# Reading the interface between a minibinder and an MTTase N-terminal domain

The surface covered by the binder is a shallow run of helices and loops, with a hydrophobic middle bordered by acidic side chains toward one end and basic ones toward the other. It belongs to the MTTase N-terminal domain of tRNA-2-methylthio-N(6)-dimethylallyladenosine synthase from Chloroflexus aurantiacus.

Target sequence: RRYYVWTVGCQMNISDSERLEAALQGVGYSPATRPEDASFIVLNSCSVRASAEERILGKLGELVRVKRQHPDTRIVLWGCMVGPNNRSIFADQLPMVDHFVSPSAVDEVVALAPNPIY

Starting minibinder, 70 residues: SEEYDKYIDLAELDALFAGDPAARARVRRLARHLAARGLGMGDSAEHIKDFVRLYMHVFKEWVDFMKERQ

Co-folded model of the target and the binder:
Amino acid sequence: RRYYVWTVGCQMNISDSERLEAALQGVGYSPATRPEDASFIVLNSCSVRASAEERILGKLGELVRVKRQHPDTRIVLWGCMVGPNNRSIFADQLPMVDHFVSPSAVDEVVALAPNPIY
Amino acid sequence: SEEYDKYIDLAELDALFAGDPAARARVRRLARHLAARGLGMGDSAEHIKDFVRLYMHVFKEWVDFMKERQ
Repeated sequence: RRYYVWTVGCQMNISDSERLEAALQGVGYSPATRPEDASFIVLNSCSVRASAEERILGKLGELVRVKRQHPDTRIVLWGCMVGPNNRSIFADQLPMVDHFVSPSAVDEVVALAPNPIY
Repeated sequence: SEEYDKYIDLAELDALFAGDPAARARVRRLARHLAARGLGMGDSAEHIKDFVRLYMHVFKEWVDFMKERQ
């Protein structure tokens, strides 16, 4: 029951990550310092610029290797890169990502976190 | 469209997916889309080629992972 939140972007984006972490702790999750120690991973990006996309894609390469070691680990891409017109495109392009969530929808992200099983 | 293939190292694509023509075809199609998007955003040809190469390698790691789960 550990989470890993990786944040790229502006102050609003950082604030959203802080809200998410507080909410996850409220439902029994603890922070992990490394993604390989987490079962729930959230990439929060507010930028659609090419440099942000490269950083996200490079991080996803690392996370595929984490999923290889821990196949049940969930990956969420959350933030400004996710919009109404590109969600299905991202799902096709990034099959390693389990969920795509619009910016500022903190409660939607929390709802995706696996409940502890006893 | 095939016009975006100049941004894709086709020899590297073939090598990465040599035994998996379905994955090769899927990655080529998606790489063309990424190149078109990069051109529409004004990215340089060099940047687009670098991004496409990164994408092919990340996708290859995913394909290998899926094969290992079987």

The binder met this surface with its third and fourth helices. Each design was made from, and compared with, the best sequence so far, called the parent sequence. All structures and outcomes here reflect how a prediction model saw the interface, and none was measured at the bench.

## 1. H47E

H47E lowered predicted affinity. His47, on the binder's fourth helix, had only grazed target Glu54, and the glutamate variant could not be placed reliably. Repulsion between neighbouring carboxylates is a plausible cause. The edit was dropped.

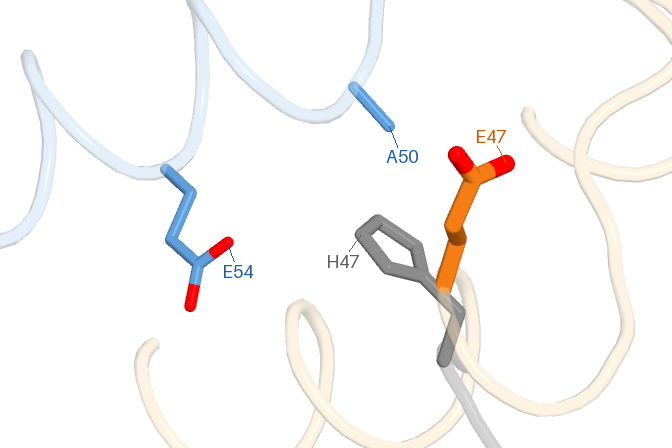
H47E near target Ala50 and Glu54, with the old side chain in gray, the new one in orange and target residues in blue. Here and below, any dashes link polar atoms that lie close in one sampled model; only those that persist from model to model count as bonds in the text.

## 2. R26Q and H47R

Together, R26Q and H47R left predicted affinity about the same, and neither was kept. On the third helix, binder Arg26 had formed a salt bridge with target Asp92 and a hydrogen bond to its backbone, both of which glutamine gave up. Binder Arg47 meanwhile paired with target Glu54, so a gain may have offset a loss.

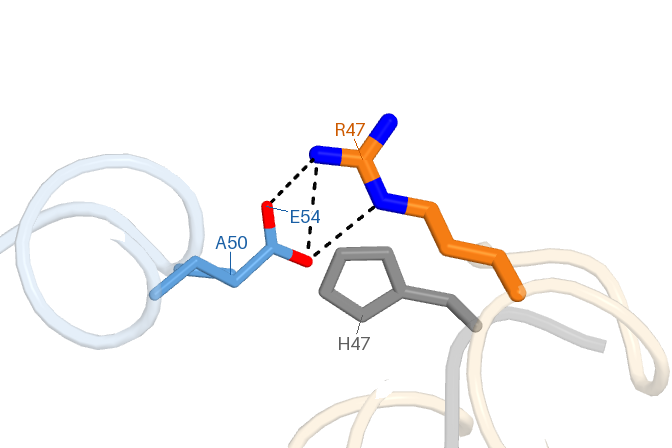
H47R beside target Ala50 and Glu54.

## 3. W62V

Predicted affinity was lower with W62V, so the parent sequence stood. Binder Trp62, on the fourth helix, had rested against target Val64, Pro95 and Met96. The variant had no dependable placement, probably because valine, although hydrophobic, is too short to span that patch.

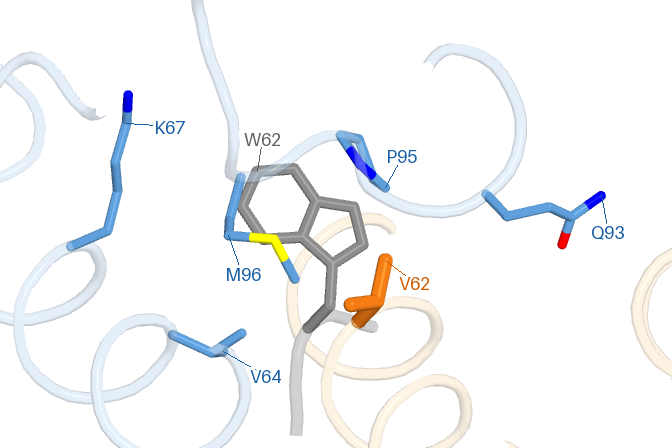
W62V among target Val64, Lys67, Gln93, Pro95 and Met96.

## 4. Y55W and E61D

The design carrying Y55W and E61D had lower predicted affinity and was set aside. Binder Tyr55 had lain against target Leu57 and Gln93, hydrogen bonding to the latter's backbone, while binder Glu61 paired with target Arg65. Tryptophan lacks the hydroxyl and aspartate has less reach, but the new complex was uncertain and either edit could have been responsible.

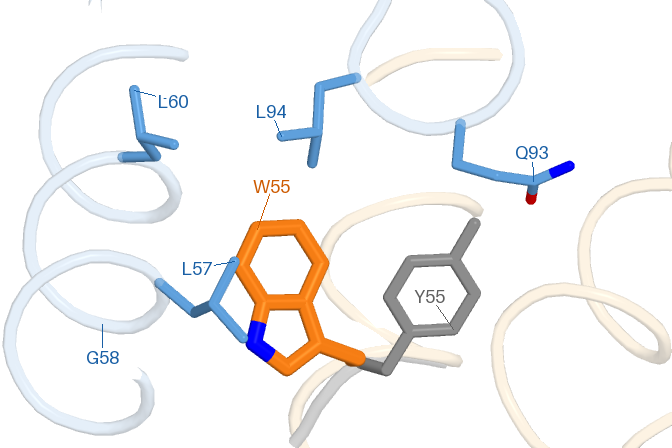
Y55W with target Leu57, Gly58, Leu60, Gln93 and Leu94.

## 5. R26M

With R26M, predicted affinity fell, and the edit was discarded. Methionine cannot reproduce the polar bonds between binder Arg26 and target Asp92, and no clear binding arrangement emerged. Glutamine had lost those bonds in design 2 without a net cost, perhaps because H47R compensated or because a polar replacement suited the site better.

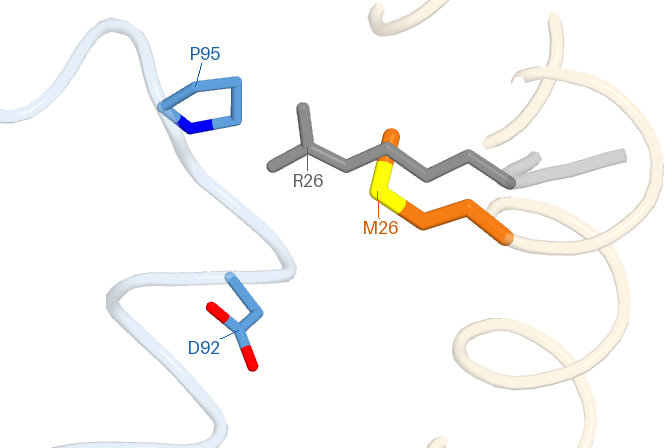
R26M next to target Asp92 and Pro95.

## 6. D50R

D50R gave much higher predicted affinity. Binder Asp50, on the fourth helix, had made no lasting contact, whereas arginine formed a salt bridge with target Glu54. Reversing the charge probably both removed an acid from an acidic neighbourhood and supplied a partner for it. This design became the parent sequence.

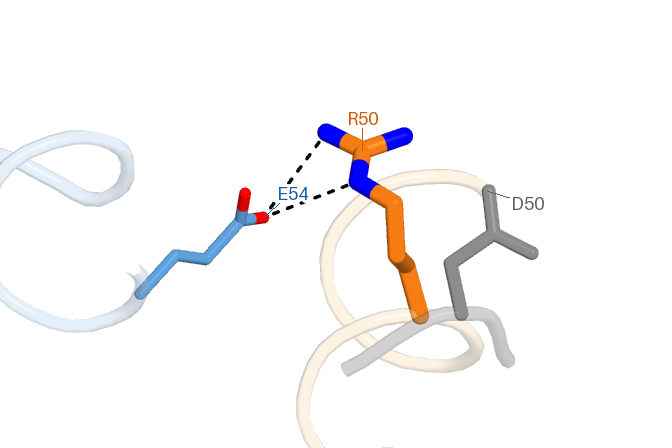
D50R and target Glu54.

## 7. F65W

Predicted affinity dropped sharply with F65W. Binder Phe65, late in the fourth helix, had leaned on target Lys67 and Arg68, whose long aliphatic stems can support a ring. Tryptophan kept those partners and also reached target Pro71, so the contacts do not explain the loss. Phenylalanine stayed.

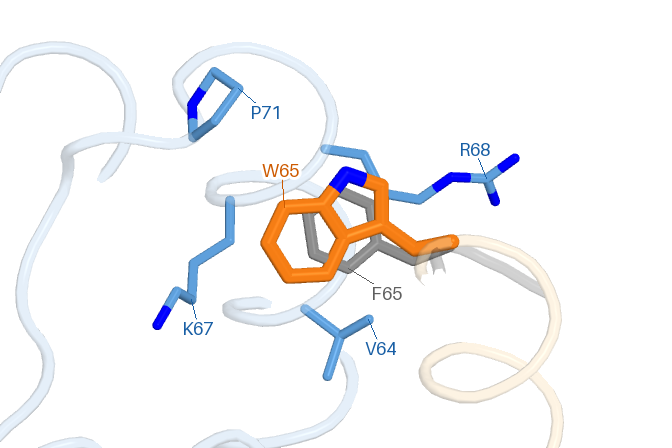
F65W alongside target Val64, Lys67, Arg68 and Pro71.

## 8. R37I and D64P

Combining R37I with D64P made predicted affinity far lower, and both were rejected. Binder Arg37 had formed a salt bridge with target Glu53, while binder Asp64 had no regular partner. The variant could not be positioned with confidence. Isoleucine removes the charge and proline could distort the fourth helix, but their effects were not separated.

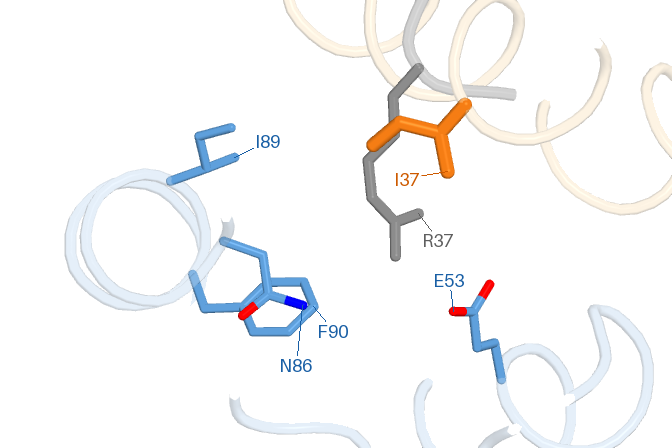
R37I near target Glu53, Asn86, Ile89 and Phe90.

## 9. G38L and D43A

G38L and D43A raised predicted affinity, and both entered the parent sequence. Where binder Gly38 had offered no stable contact from the third helix, leucine settled against target Ala50. Binder position 43, in a loop, only brushed that alanine before and after.

Elsewhere, binder Leu30 gained contact with target Asp92 and a backbone hydrogen bond to target Gln93, which binder Arg37 now hydrogen bonded as well. Binder Leu54 lost touch with target Gly58. The added hydrophobic contact is an attractive explanation, though neither edit was tested alone.

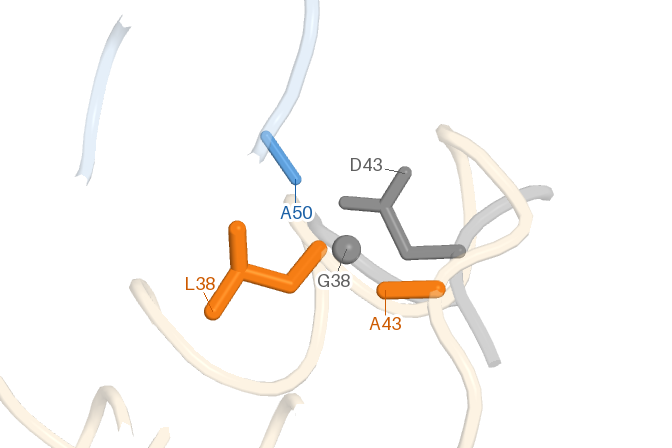
D43A and G38L around target Ala50.

## 10. L30G

Predicted affinity hardly moved with L30G, which was not retained. Binder Leu30, on the third helix, had lain across target Asp92 and Gln93, and glycine preserved only the backbone hydrogen bond to Gln93. Binder Arg26 picked up contacts with target Ala91, Asp92 and Pro95, while binder His47 and Phe51 drew away from target Ala50 and Leu57, respectively. The leucine side chain appeared dispensable.

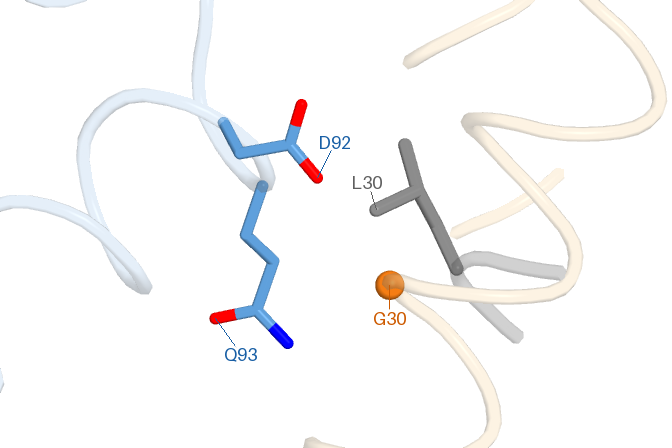
L30G beside target Asp92 and Gln93.

## 11. R29H

R29H made little difference to predicted affinity, leaving the parent sequence as it was. The salt bridge from binder Arg29 to target Asp92 disappeared, and histidine found no replacement, although binder Glu61 gained contact with target Val64. That third-helix ion pair may have contributed little, as is common when water competes for the charges.

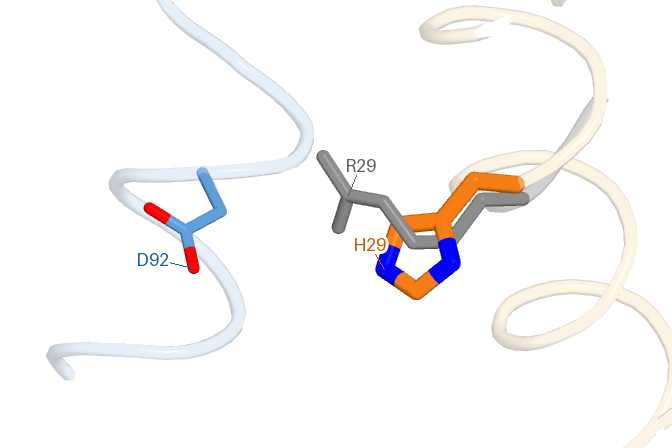
R29H and target Asp92.

## 12. Y55L and E61Y

Much lower predicted affinity followed Y55L and E61Y, and neither was carried forward. Leucine cannot make binder Tyr55's hydrogen bond to the backbone of target Gln93, nor can tyrosine make binder Glu61's salt bridge with target Arg65. Either loss might have mattered, and there was no trustworthy complex to inspect.

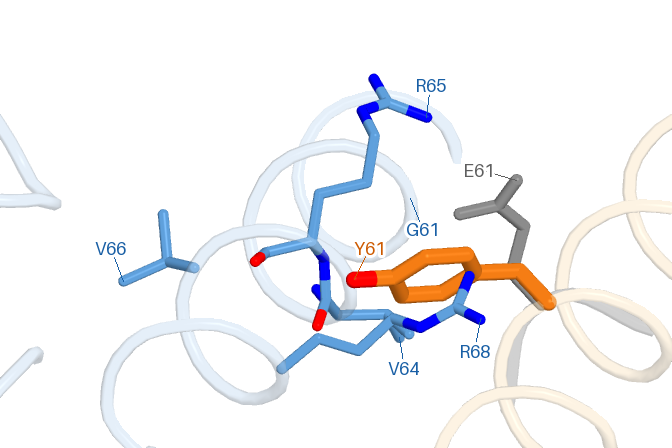
E61Y, with the variant laid onto the parent's pose, near target Gly61, Val64, Arg65, Val66 and Arg68.

## 13. W62L and E68D

W62L with E68D lowered predicted affinity greatly, and the pair was dropped. The binding geometry became uncertain. Leucine offers less surface than binder Trp62 had spread over target Val64, Pro95 and Met96, and aspartate might shorten the reach from binder position 68 to target Arg68. Design 3 makes the tryptophan the likelier culprit without settling the matter.

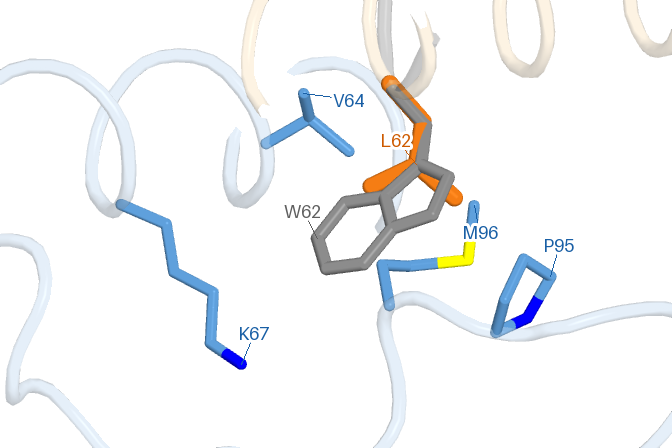
W62L, superimposed on the parent's pose, with target Val64, Lys67, Pro95 and Met96.

## 14. W62E

For W62E, predicted affinity was far lower, so binder Trp62 remained. No convincing placement was found. Glutamate would remove the broad ring and bring a charge to target Val64, Pro95 and Met96, a nonpolar patch ill suited to replacing its lost water.

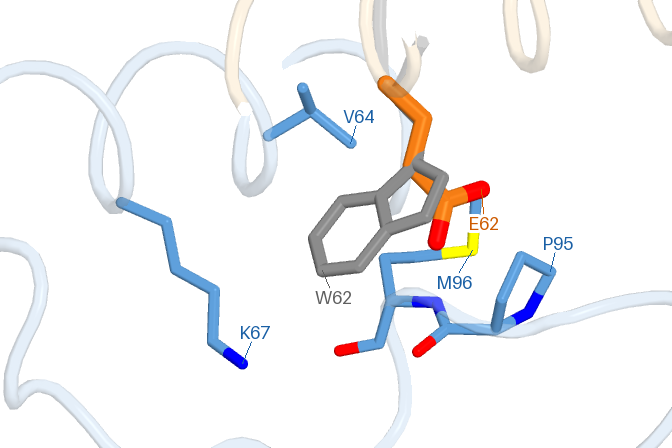
W62E, overlaid on the parent's pose, among target Val64, Lys67, Pro95 and Met96.

## 15. F51I

Predicted affinity was higher with F51I, which joined the parent sequence. Binder Phe51, on the fourth helix, had contacted target Glu53, Glu54 and Leu57, whereas isoleucine sat against target Ala50 and Glu54. Binder Leu38 now reached target Glu53 and binder Trp62 reached target Lys67, while binder Val58 lost target Leu57. The smaller, branched side chain may have let the helices seat more comfortably.

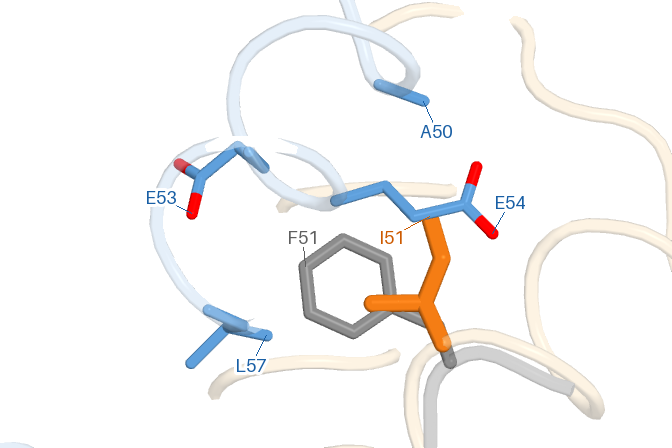
F51I with target Ala50, Glu53, Glu54 and Leu57.

## 16. L30S and E68Q

L30S and E68Q produced no appreciable change in predicted affinity and were not adopted. Binder Ser30 kept the backbone hydrogen bond and packing with target Gln93 but let go of target Asp92, which binder Arg26 now touched. Binder Gln68 lost the salt bridge to target Arg68, suggesting that this pairing near the binder's end was not essential.

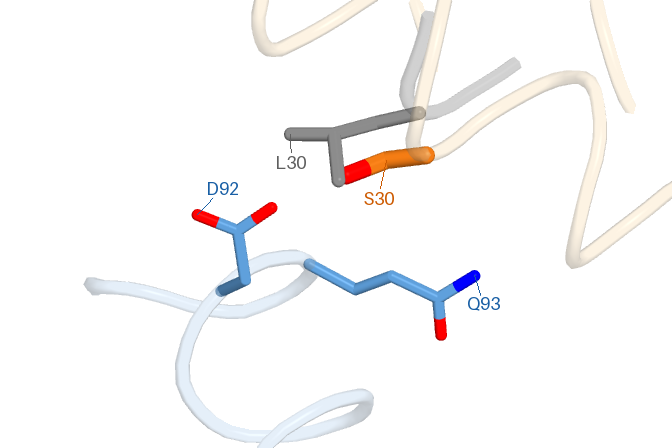
L30S next to target Asp92 and Gln93.

## 17. M41R and Y55R

With M41R and Y55R, predicted affinity fell steeply, and the parent sequence stood. Binder Met41, on the third helix, had rested against target Arg49 and Glu53, whereas arginine touched target Val48. Binder Arg55 kept the tyrosine's contacts with target Leu57 and Gln93, including the hydrogen bond.

Binder Arg37, Leu38 and Trp62 lost their packing with target Phe90, Glu53 and Lys67, respectively, though binder Leu54 gained target Glu54. A charge beside target Leu57 may have been costly, but M41R could equally have loosened the fit.

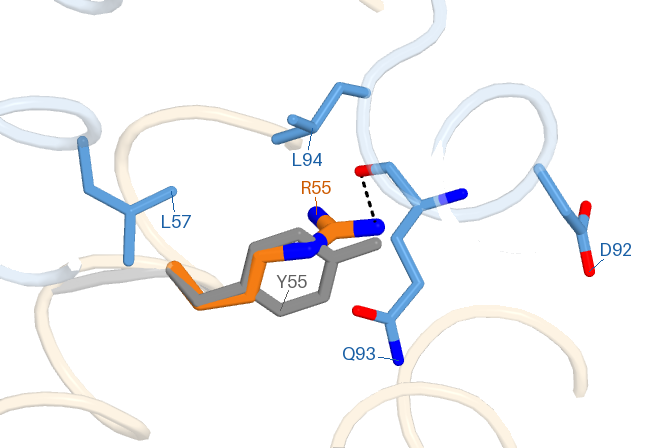
Y55R near target Leu57, Asp92, Gln93 and Leu94.

## The final design and what the target wants

Design 15 was the best overall, carrying G38L, D43A, D50R and F51I, with far higher predicted affinity than the start and a confidently modelled interface.

Final sequence: SEEYDKYIDLAELDALFAGDPAARARVRRLARHLAARLLGMGASAEHIKRIVRLYMHVFKEWVDFMKERQ

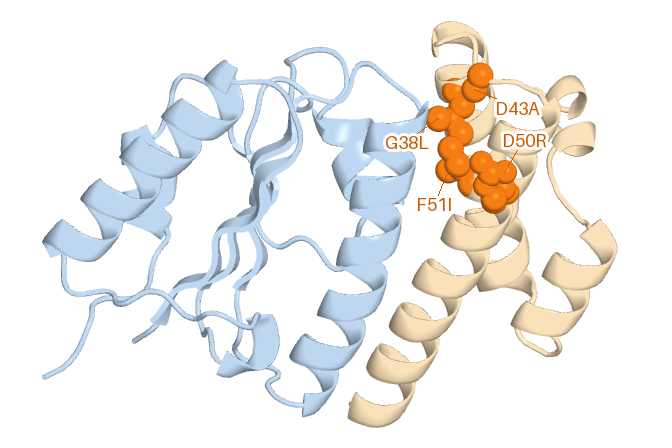
The whole final complex, with the target pale blue, the binder pale orange and side chains that differ from the start as orange spheres.

The predictions favored a hydrophobic face along the binder's fourth helix, with a broad aromatic at position 62 covering target Val64, Pro95 and Met96. Every design replacing that tryptophan had lower predicted affinity. Binder Tyr55 against target Leu57 and Gln93, and binder Glu61 opposite target Arg65, also looked worth keeping, although each changed only alongside another edit. Bulk was not a general virtue, since the binder did better with isoleucine than phenylalanine at 51, and with phenylalanine than tryptophan at 65.

At the target's acidic Glu53 and Glu54, the predictions favored positive partners, most clearly binder Arg50 and possibly Arg37. Nonpolar contact with target Ala50, from binder Leu38 and Ile51, accompanied further gains. Binder positions 29, 30 and 68 were more forgiving, while the evidence at 26 was mixed. The predictions argued against acids at binder positions 47 and 50, smaller or charged residues at 62 and, less certainly, proline within the fourth helix.